Editing a nanobody against the ribosomal silencing factor RsfS

The target was RsfS from Eubacteriales, a bacterial protein that keeps ribosomal subunits from joining. The site spanned a helical stretch, the strands beside it and nearby loops. The binder was a nanobody, and both chains are numbered sequentially, without an antibody numbering scheme. All structures and binding effects here were computed, and none was measured.

Target sequence: MDSKTMAMAAAKALYDRKGEHVDVIHVADMTIIADYMVLASGNSPIQVRALCDDLQEKMAEQGVDCIRLEGYASGRWIVCDYGDLLVHIFHKEEREFYNLERLWSDGGNVERYEG

Starting nanobody: EVQLVESGGGLVQTGGSLRLSCTASGSISSFDAMGWYRQVPGTQYELVAGINFVGSTYYEDSVKGRFTISRDNAKNTLYLQMNSLKPEDTGMYYCAGFSLREIKFSWGQGTQVTVSS

Here is the predicted structure of the unmutated complex.
Amino acid sequence: MDSKTMAMAAAKALYDRKGEHVDVIHVADMTIIADYMVLASGNSPIQVRALCDDLQEKMAEQGVDCIRLEGYASGRWIVCDYGDLLVHIFHKEEREFYNLERLWSDGGNVERYEG
Amino acid sequence: EVQLVESGGGLVQTGGSLRLSCTASGSISSFDAMGWYRQVPGTQYELVAGINFVGSTYYEDSVKGRFTISRDNAKNTLYLQMNSLKPEDTGMYYCAGFSLREIKFSWGQGTQVTVSS
Repeated sequence: MDSKTMAMAAAKALYDRKGEHVDVIHVADMTIIADYMVLASGNSPIQVRALCDDLQEKMAEQGVDCIRLEGYASGRWIVCDYGDLLVHIFHKEEREFYNLERLWSDGGNVERYEG
Repeated sequence: EVQLVESGGGLVQTGGSLRLSCTASGSISSFDAMGWYRQVPGTQYELVAGINFVGSTYYEDSVKGRFTISRDNAKNTLYLQMNSLKPEDTGMYYCAGFSLREIKFSWGQGTQVTVSS
């Protein structure tokens, strides 16, 4: 599965599980470690972990396994590493604090997933 | 472990300039991006300026045209040139480095900028 297709599958899984502000960022021109990032927010550590669990289940149904998972226990910032795709699931407070999408935005490479 | 140390803050009058420096200790640069955050008293932290691995920059709207982020790879140092300073720029300024895949996030201890009217 190519990196864009993976990114959209991840965005859909997070959106369908009621993740908030699901953004897809094309970062291939800005880093060598990934082609896409997908960001989503949850309102509590429990919801953030549930978003991560559902994401992994939906991706695995399409034959894509998470290579590495970081930050799961805290439920405040989880990174799901799919190689050419990095998925960031934040508690909403951490997302506002880090403002991560601004560091990787060039004004045209961010798309809000809306269904 | 990489440590970040800020310097260059101080008291300056409106319209003045300051240059902030952030020197990384340790040897291995693994940051995918670096940035300057500030905390204005009574507010949340905000990303003021950032620079990623390939040199693309970001600036918060209120500082565009006045602030310039740059880095010197030979000196392992990140800079923030702050011109035409205003009282609303008053705050604690922090240098930060990010390694996205490992959720590696390094902060400096901050340097105070105070702009008097």

At the start, the binder's CDR3 loop laid Leu100 against target Met37, Leu100 and Trp104, and Ile103 against target Glu70, Trp77, Ile78 and Val79. Binder Arg101 formed a salt bridge with target Asp81, while framework Tyr45 and Trp107 met target Phe97. Every edit below was to the binder, and each trial began from the current lead.

The first trial changed glycine 50 to serine and leucine 100 to glycine, which was predicted to make the binder inferior to the starting design. No reliable pose emerged. In CDR2, Gly50 had only grazed target Leu103, but binder Leu100 had occupied a hydrophobic patch that glycine cannot fill. That loss seemed the likelier cause, though the edits were not separated.

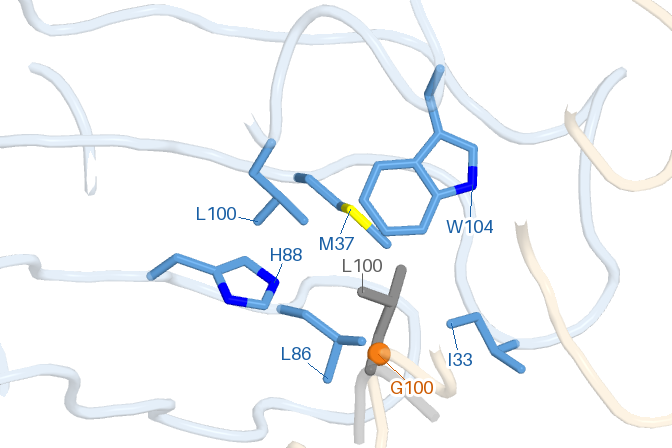
Leucine 100 to glycine near target Met37, Leu100 and Trp104, with the old side chain gray, the new one orange and target residues blue. In every panel, a dashed line is a polar contact in that particular model; the text follows the consensus of the predictions, so the two can differ.

The second trial combined glycine 50 to asparagine, asparagine 52 to lysine, valine 54 to serine and phenylalanine 98 to leucine, and the computed call was worse. Binder Asn52 had rested against target Trp104, Val54 against Met30 and Phe98 against Leu103. Added charge and polarity may have suited this greasy surface poorly, but the variant had no dependable pose to inspect.

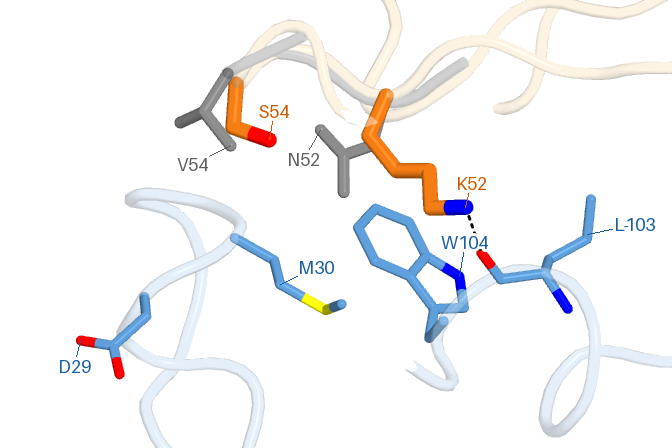
Asparagine 52 to lysine and valine 54 to serine, with target Met30, Leu103 and Trp104.

Given aspartate 32 to lysine and asparagine 52 to arginine, the third variant was expected to fall short of the current lead. In CDR1, Asp32 had touched target Ile33 and, like binder Asn52, target Trp104. The model could not place the variant with confidence, perhaps because long cationic side chains fitted badly around that indole.

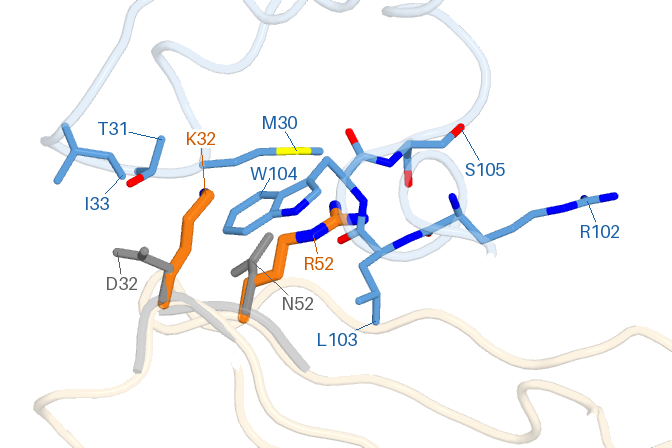
Asparagine 52 to arginine and aspartate 32 to lysine, laid onto the earlier pose near target Ile33 and Trp104.

The fourth trial made phenylalanine 53 to proline, tyrosine 58 to leucine, isoleucine 103 to tyrosine and phenylalanine 105 to leucine, with about no change in predicted binding. The pose shifted. Binder Pro53 met target Met30 and Trp104, Leu58 added Leu103 to its Arg102 contact, Tyr103 hydrogen-bonded to Asp81, and Leu105 moved from Tyr98 to Trp77 and Glu96. Meanwhile, binder Tyr37 lost its hydrogen bond to the target backbone and binder Tyr45 left target Phe97. Gains and losses apparently cancelled, and the starting design remained the current lead.

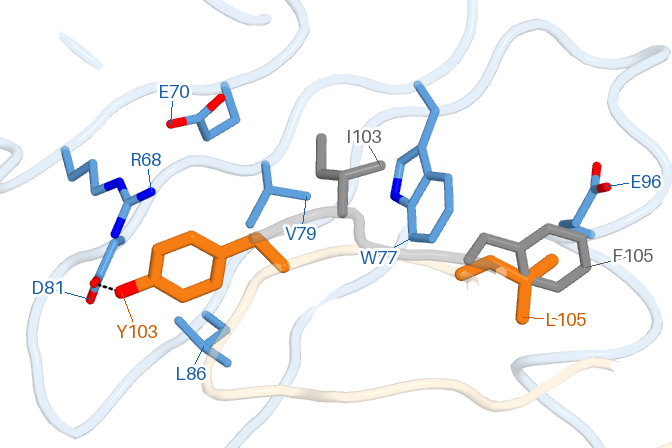
Isoleucine 103 to tyrosine and phenylalanine 105 to leucine, with target Glu70, Trp77, Asp81 and Glu96.

The changes in the fifth trial were aspartate 32 to glutamate, glycine 50 to lysine, tyrosine 58 to tryptophan and glutamate 102 to phenylalanine, and the modelled hold was looser. Binder Tyr58 had lain against target Arg102, and binder Glu102 had just brushed target Arg68. Every replacement was larger, so crowding was plausible, but no trustworthy pose was available to show it.

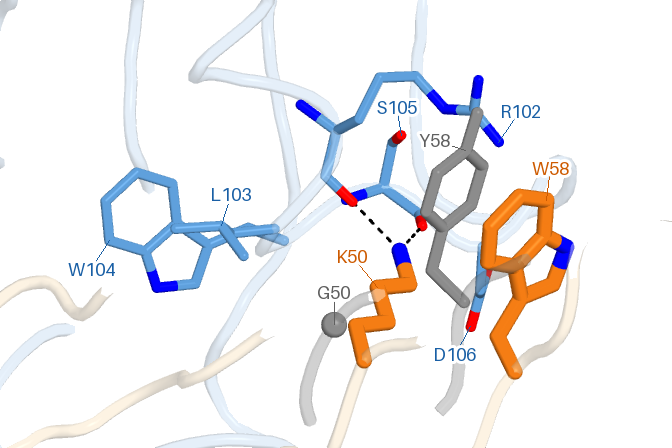
Glycine 50 to lysine and tyrosine 58 to tryptophan, with target Arg102, Leu103 and Trp104.

In the sixth trial, aspartate 32 to glutamine with tyrosine 58 to leucine was predicted to leave the binder inferior to the current lead, again without a settled pose. Leu58 had been tolerated in the fourth trial, albeit in different company, so suspicion fell on the longer, uncharged Gln32 beside target Ile33 and Trp104.

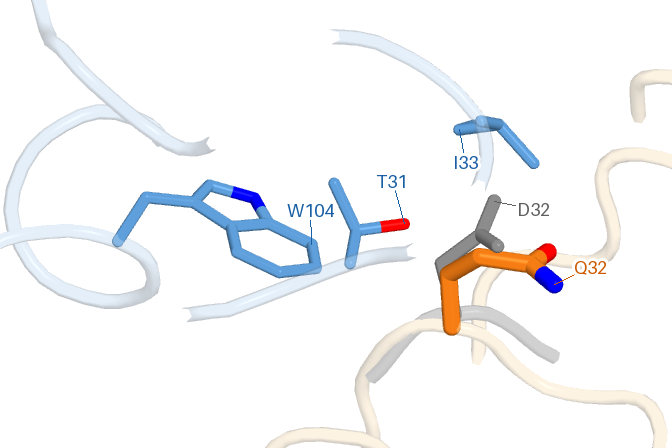
Aspartate 32 to glutamine, laid onto the earlier pose near target Thr31, Ile33 and Trp104.

For the seventh trial, asparagine 52 to aspartate and arginine 101 to leucine, the computed call was worse, and the pose was uncertain. Besides pairing with target Asp81, binder Arg101 had hydrogen-bonded to the backbone of target Ile33 and Gly83. Leucine can do neither, though placing a charge at binder position 52, beside target Trp104, may also have hurt.

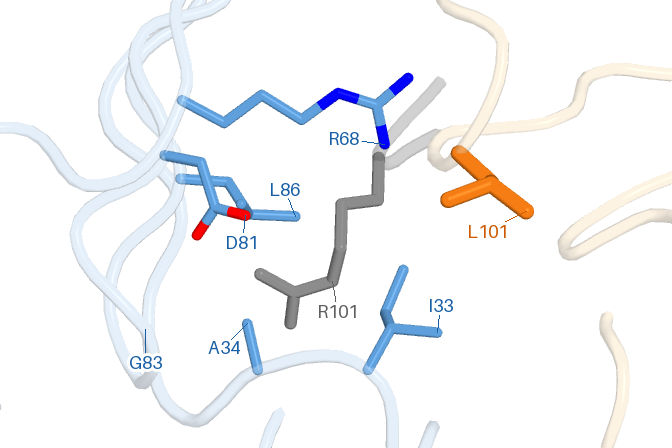
Arginine 101 to leucine, with target Ile33, Asp81, Gly83 and Leu86.

Given phenylalanine 98 to methionine alone, the eighth variant was expected to surpass the current lead. This CDR3 residue kept its contact with target Leu103 and also reached target Leu100. Binder Tyr37 switched its hydrogen bond from the backbone of target Tyr98 to that of Phe97, and binder Leu100 picked up target His88. A flexible, unbranched side chain probably fitted the helical surface more snugly than the ring. Met98 was carried forward.

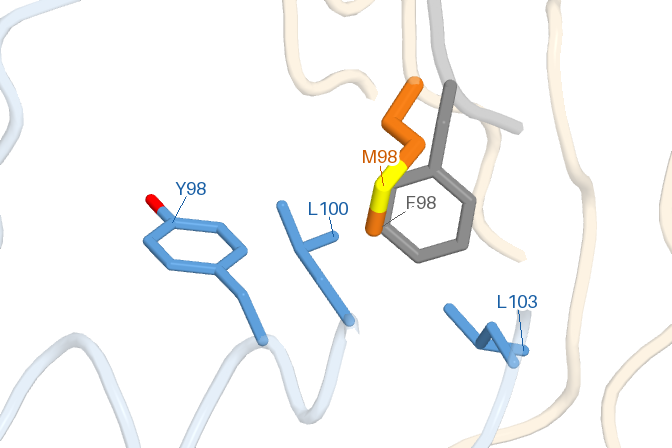
Phenylalanine 98 to methionine, with target Tyr98, Leu100 and Leu103.

The ninth trial, serine 56 to methionine with lysine 104 to leucine, gave a better predicted binder. In CDR2, Ser56 had scarcely reached target Met30, whereas methionine lay against both Met30 and Asp106. Binder position 104 made no lasting contact either way, and binder Asp32 slipped off target Trp104. The added coverage at position 56 was the more visible explanation, and both edits were kept.

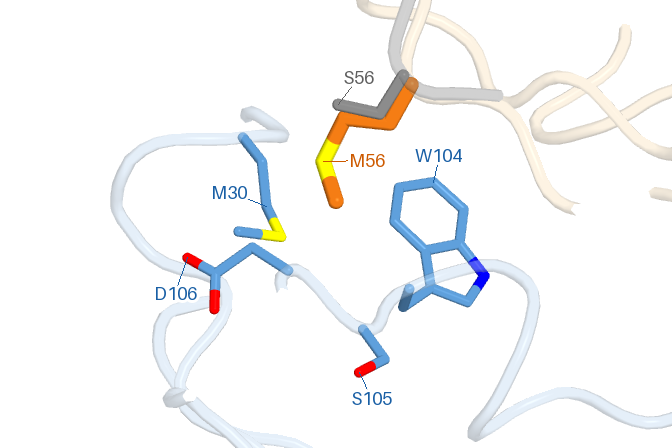
Serine 56 to methionine, with target Met30, Trp104, Ser105 and Asp106.

The tenth trial changed arginine 101 to glycine and isoleucine 103 to threonine, and the modelled hold was far looser. Binder Gly101 made a backbone hydrogen bond to target Arg68, but the Asp81 salt bridge and the bonds to Ile33 and Gly83 were gone. The smaller, more polar Thr103 lost target Ile78. As in the seventh trial, removing the arginine was probably costly.

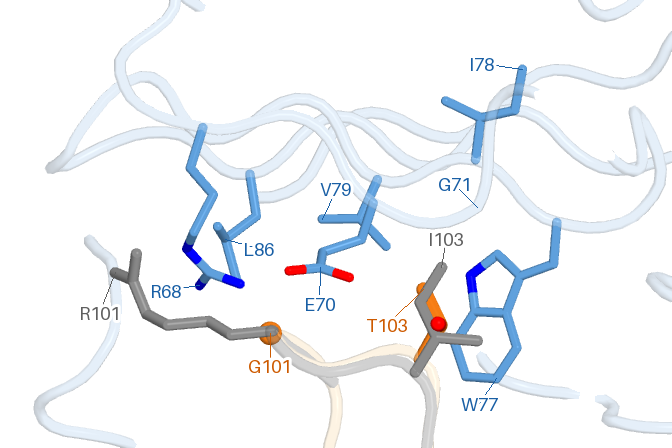
Isoleucine 103 to threonine and arginine 101 to glycine, with target Arg68, Glu70, Trp77, Ile78 and Val79.

In the eleventh trial, tyrosine 58 to aspartate alone was predicted to make the binder far inferior to the current lead. Yet this CDR2 aspartate gained a salt bridge with target Arg102 and a hydrogen bond to target Asn99. Elsewhere, binder Leu47 and Met98 lost target Leu103, binder Tyr45 lost target Phe97, and binder Lys64 came near the like-charged target Arg102. The new polar contacts apparently could not repay the lost hydrophobic packing.

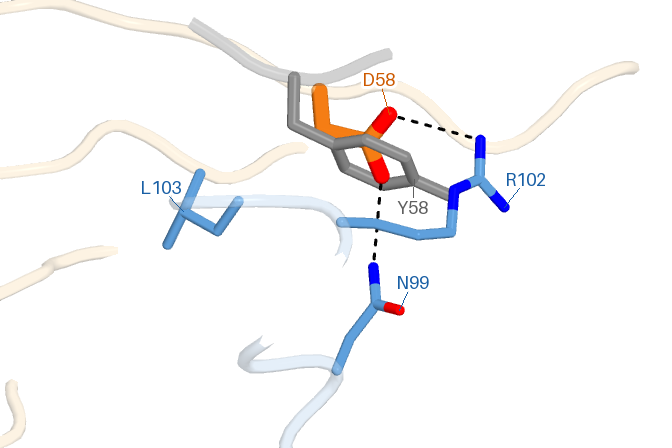
Tyrosine 58 to aspartate, with target Asn99, Arg102 and Leu103.

For the twelfth trial, phenylalanine 53 to serine and glutamate 102 to asparagine, the computed call was better. Both positions remained marginal, binder 53 near target Trp104 and binder 102 near target Arg68 and Glu70. Binder Leu100 traded target His88 for Met37, and binder Arg101 sat more closely against target Asp81. Removing a negative charge near Glu70 may have helped, but the contacts did not clearly explain the gain. Both edits were kept.

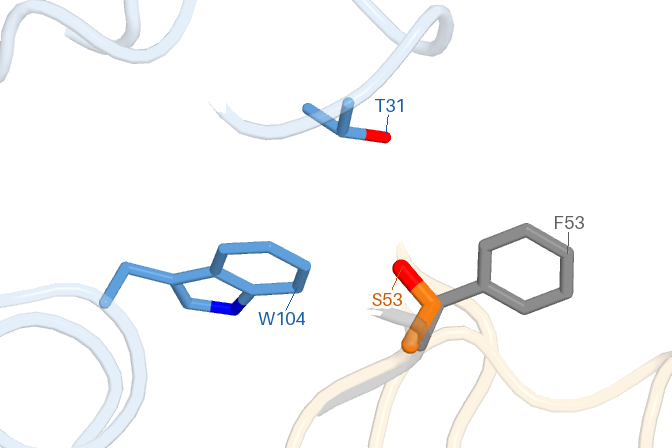
Phenylalanine 53 to serine, with target Thr31 and Trp104.

Given aspartate 32 to alanine, methionine 56 to serine, tyrosine 58 to phenylalanine and asparagine 102 to glutamate, the thirteenth variant was expected to fall far short of the current lead. Binder Ala32 touched target Trp104 instead of Ile33, and Ser56 gave up Ser105, Asp106 and most of the Met30 contact. Without a hydroxyl, binder Phe58 lost the hydrogen bond that the tyrosine had by then formed with target Arg102. Any of these could have contributed.

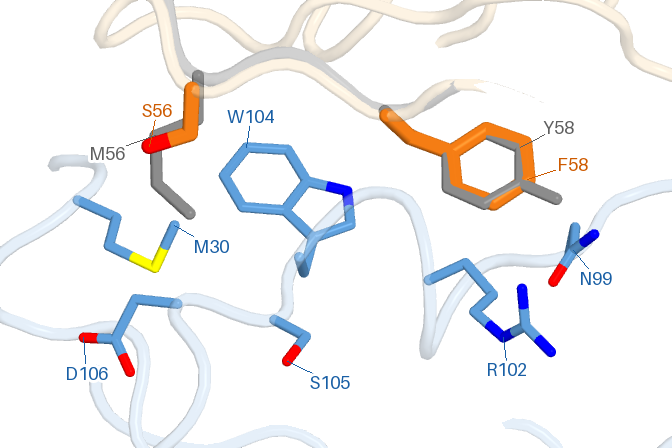
Methionine 56 to serine and tyrosine 58 to phenylalanine, with target Met30, Arg102, Ser105 and Asp106.

The fourteenth trial, aspartate 32 to alanine with methionine 56 to tyrosine, gave a far worse predicted binder. Binder Tyr56 still covered target Met30 and Asp106, though not Ser105. Binder Ala32 again exchanged target Ile33 for Trp104, and framework Leu47 lost target Asn99. These modest changes did not account for so large a drop.

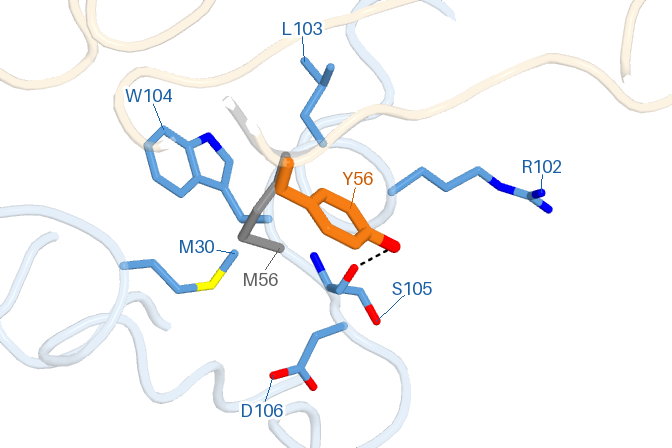
Methionine 56 to tyrosine, with target Met30, Trp104, Ser105 and Asp106.

The fifteenth trial changed aspartate 32 to serine and methionine 56 to serine, and the modelled hold was far looser. Binder Ser32 also left target Ile33 for Trp104, while Ser56 hardly reached target Met30. A new hydrogen bond from binder Asn102 to target Arg68 evidently did not compensate.

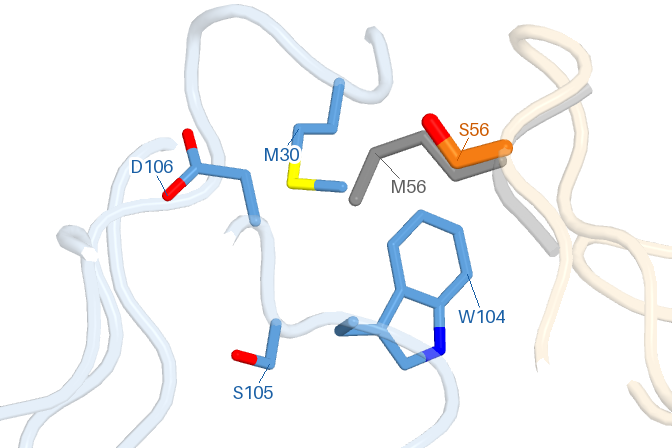
Methionine 56 to serine, with target Met30, Ser105 and Asp106.

In the sixteenth trial, alanine 33 to serine, valine 54 to proline, methionine 56 to tyrosine and serine 99 to glycine were together predicted to make the binder superior to the current lead. Binder Pro54 added target Trp104 to its Met30 contact, and Tyr56 covered Met30 and Asp106, while Ser33 and Gly99 stayed peripheral. Binder Met98 gained target Tyr98, and binder Ile103 made a backbone hydrogen bond to target Glu70. No single edit could be credited, but the tolerance of Tyr56 suggested that Ala32 had been the trouble in the fourteenth trial. All four edits were kept.

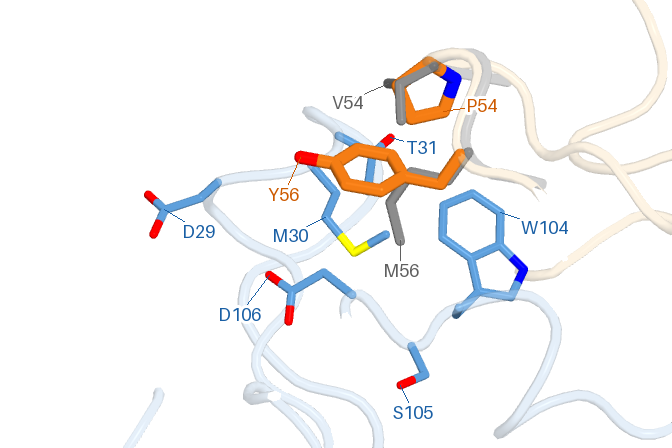
Methionine 56 to tyrosine and valine 54 to proline, with target Met30, Trp104 and Asp106.

That variant was the best overall, with a confidently modelled interface and far better predicted binding than the start. It carried the edits to Ser33, Ser53, Pro54, Tyr56, Met98, Gly99, Asn102 and Leu104.

Final nanobody: EVQLVESGGGLVQTGGSLRLSCTASGSISSFDSMGWYRQVPGTQYELVAGINSPGYTYYEDSVKGRFTISRDNAKNTLYLQMNSLKPEDTGMYYCAGMGLRNILFSWGQGTQVTVSS

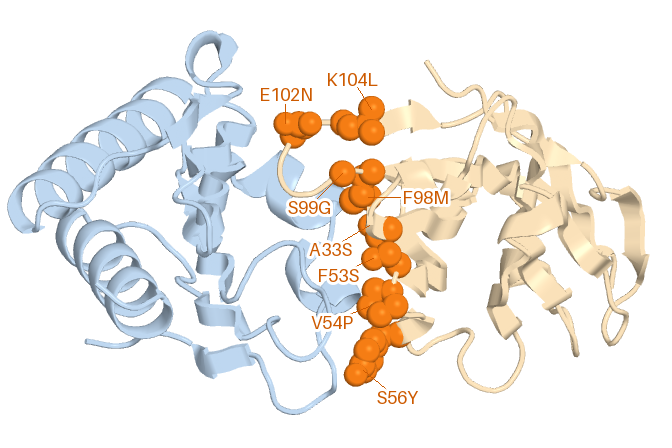
The whole final complex, target pale blue and binder pale orange, with side chains that differ from the start as orange spheres.

The predictions favored broad hydrophobic coverage of RsfS around a charged anchor. On the binder, that meant a flexible methionine at 98 against target Leu103, leucine at 100 against target Met37 and Trp104, a sizeable hydrophobic residue at 103 over the target's strands, and framework aromatics around target Phe97. The anchor was binder Arg101, paired with target Asp81. In CDR2, they favored proline at 54 and methionine or tyrosine at 56 over target Met30, with tyrosine at 58 against target Arg102.

They argued against shrinking those side chains, putting a charge at binder position 52, or trading the ring at 58 for a salt bridge. Every variant that replaced binder Asp32 also fared worse in the predictions, so although it was never edited alone and its contacts gave no clear reason, they favored keeping it.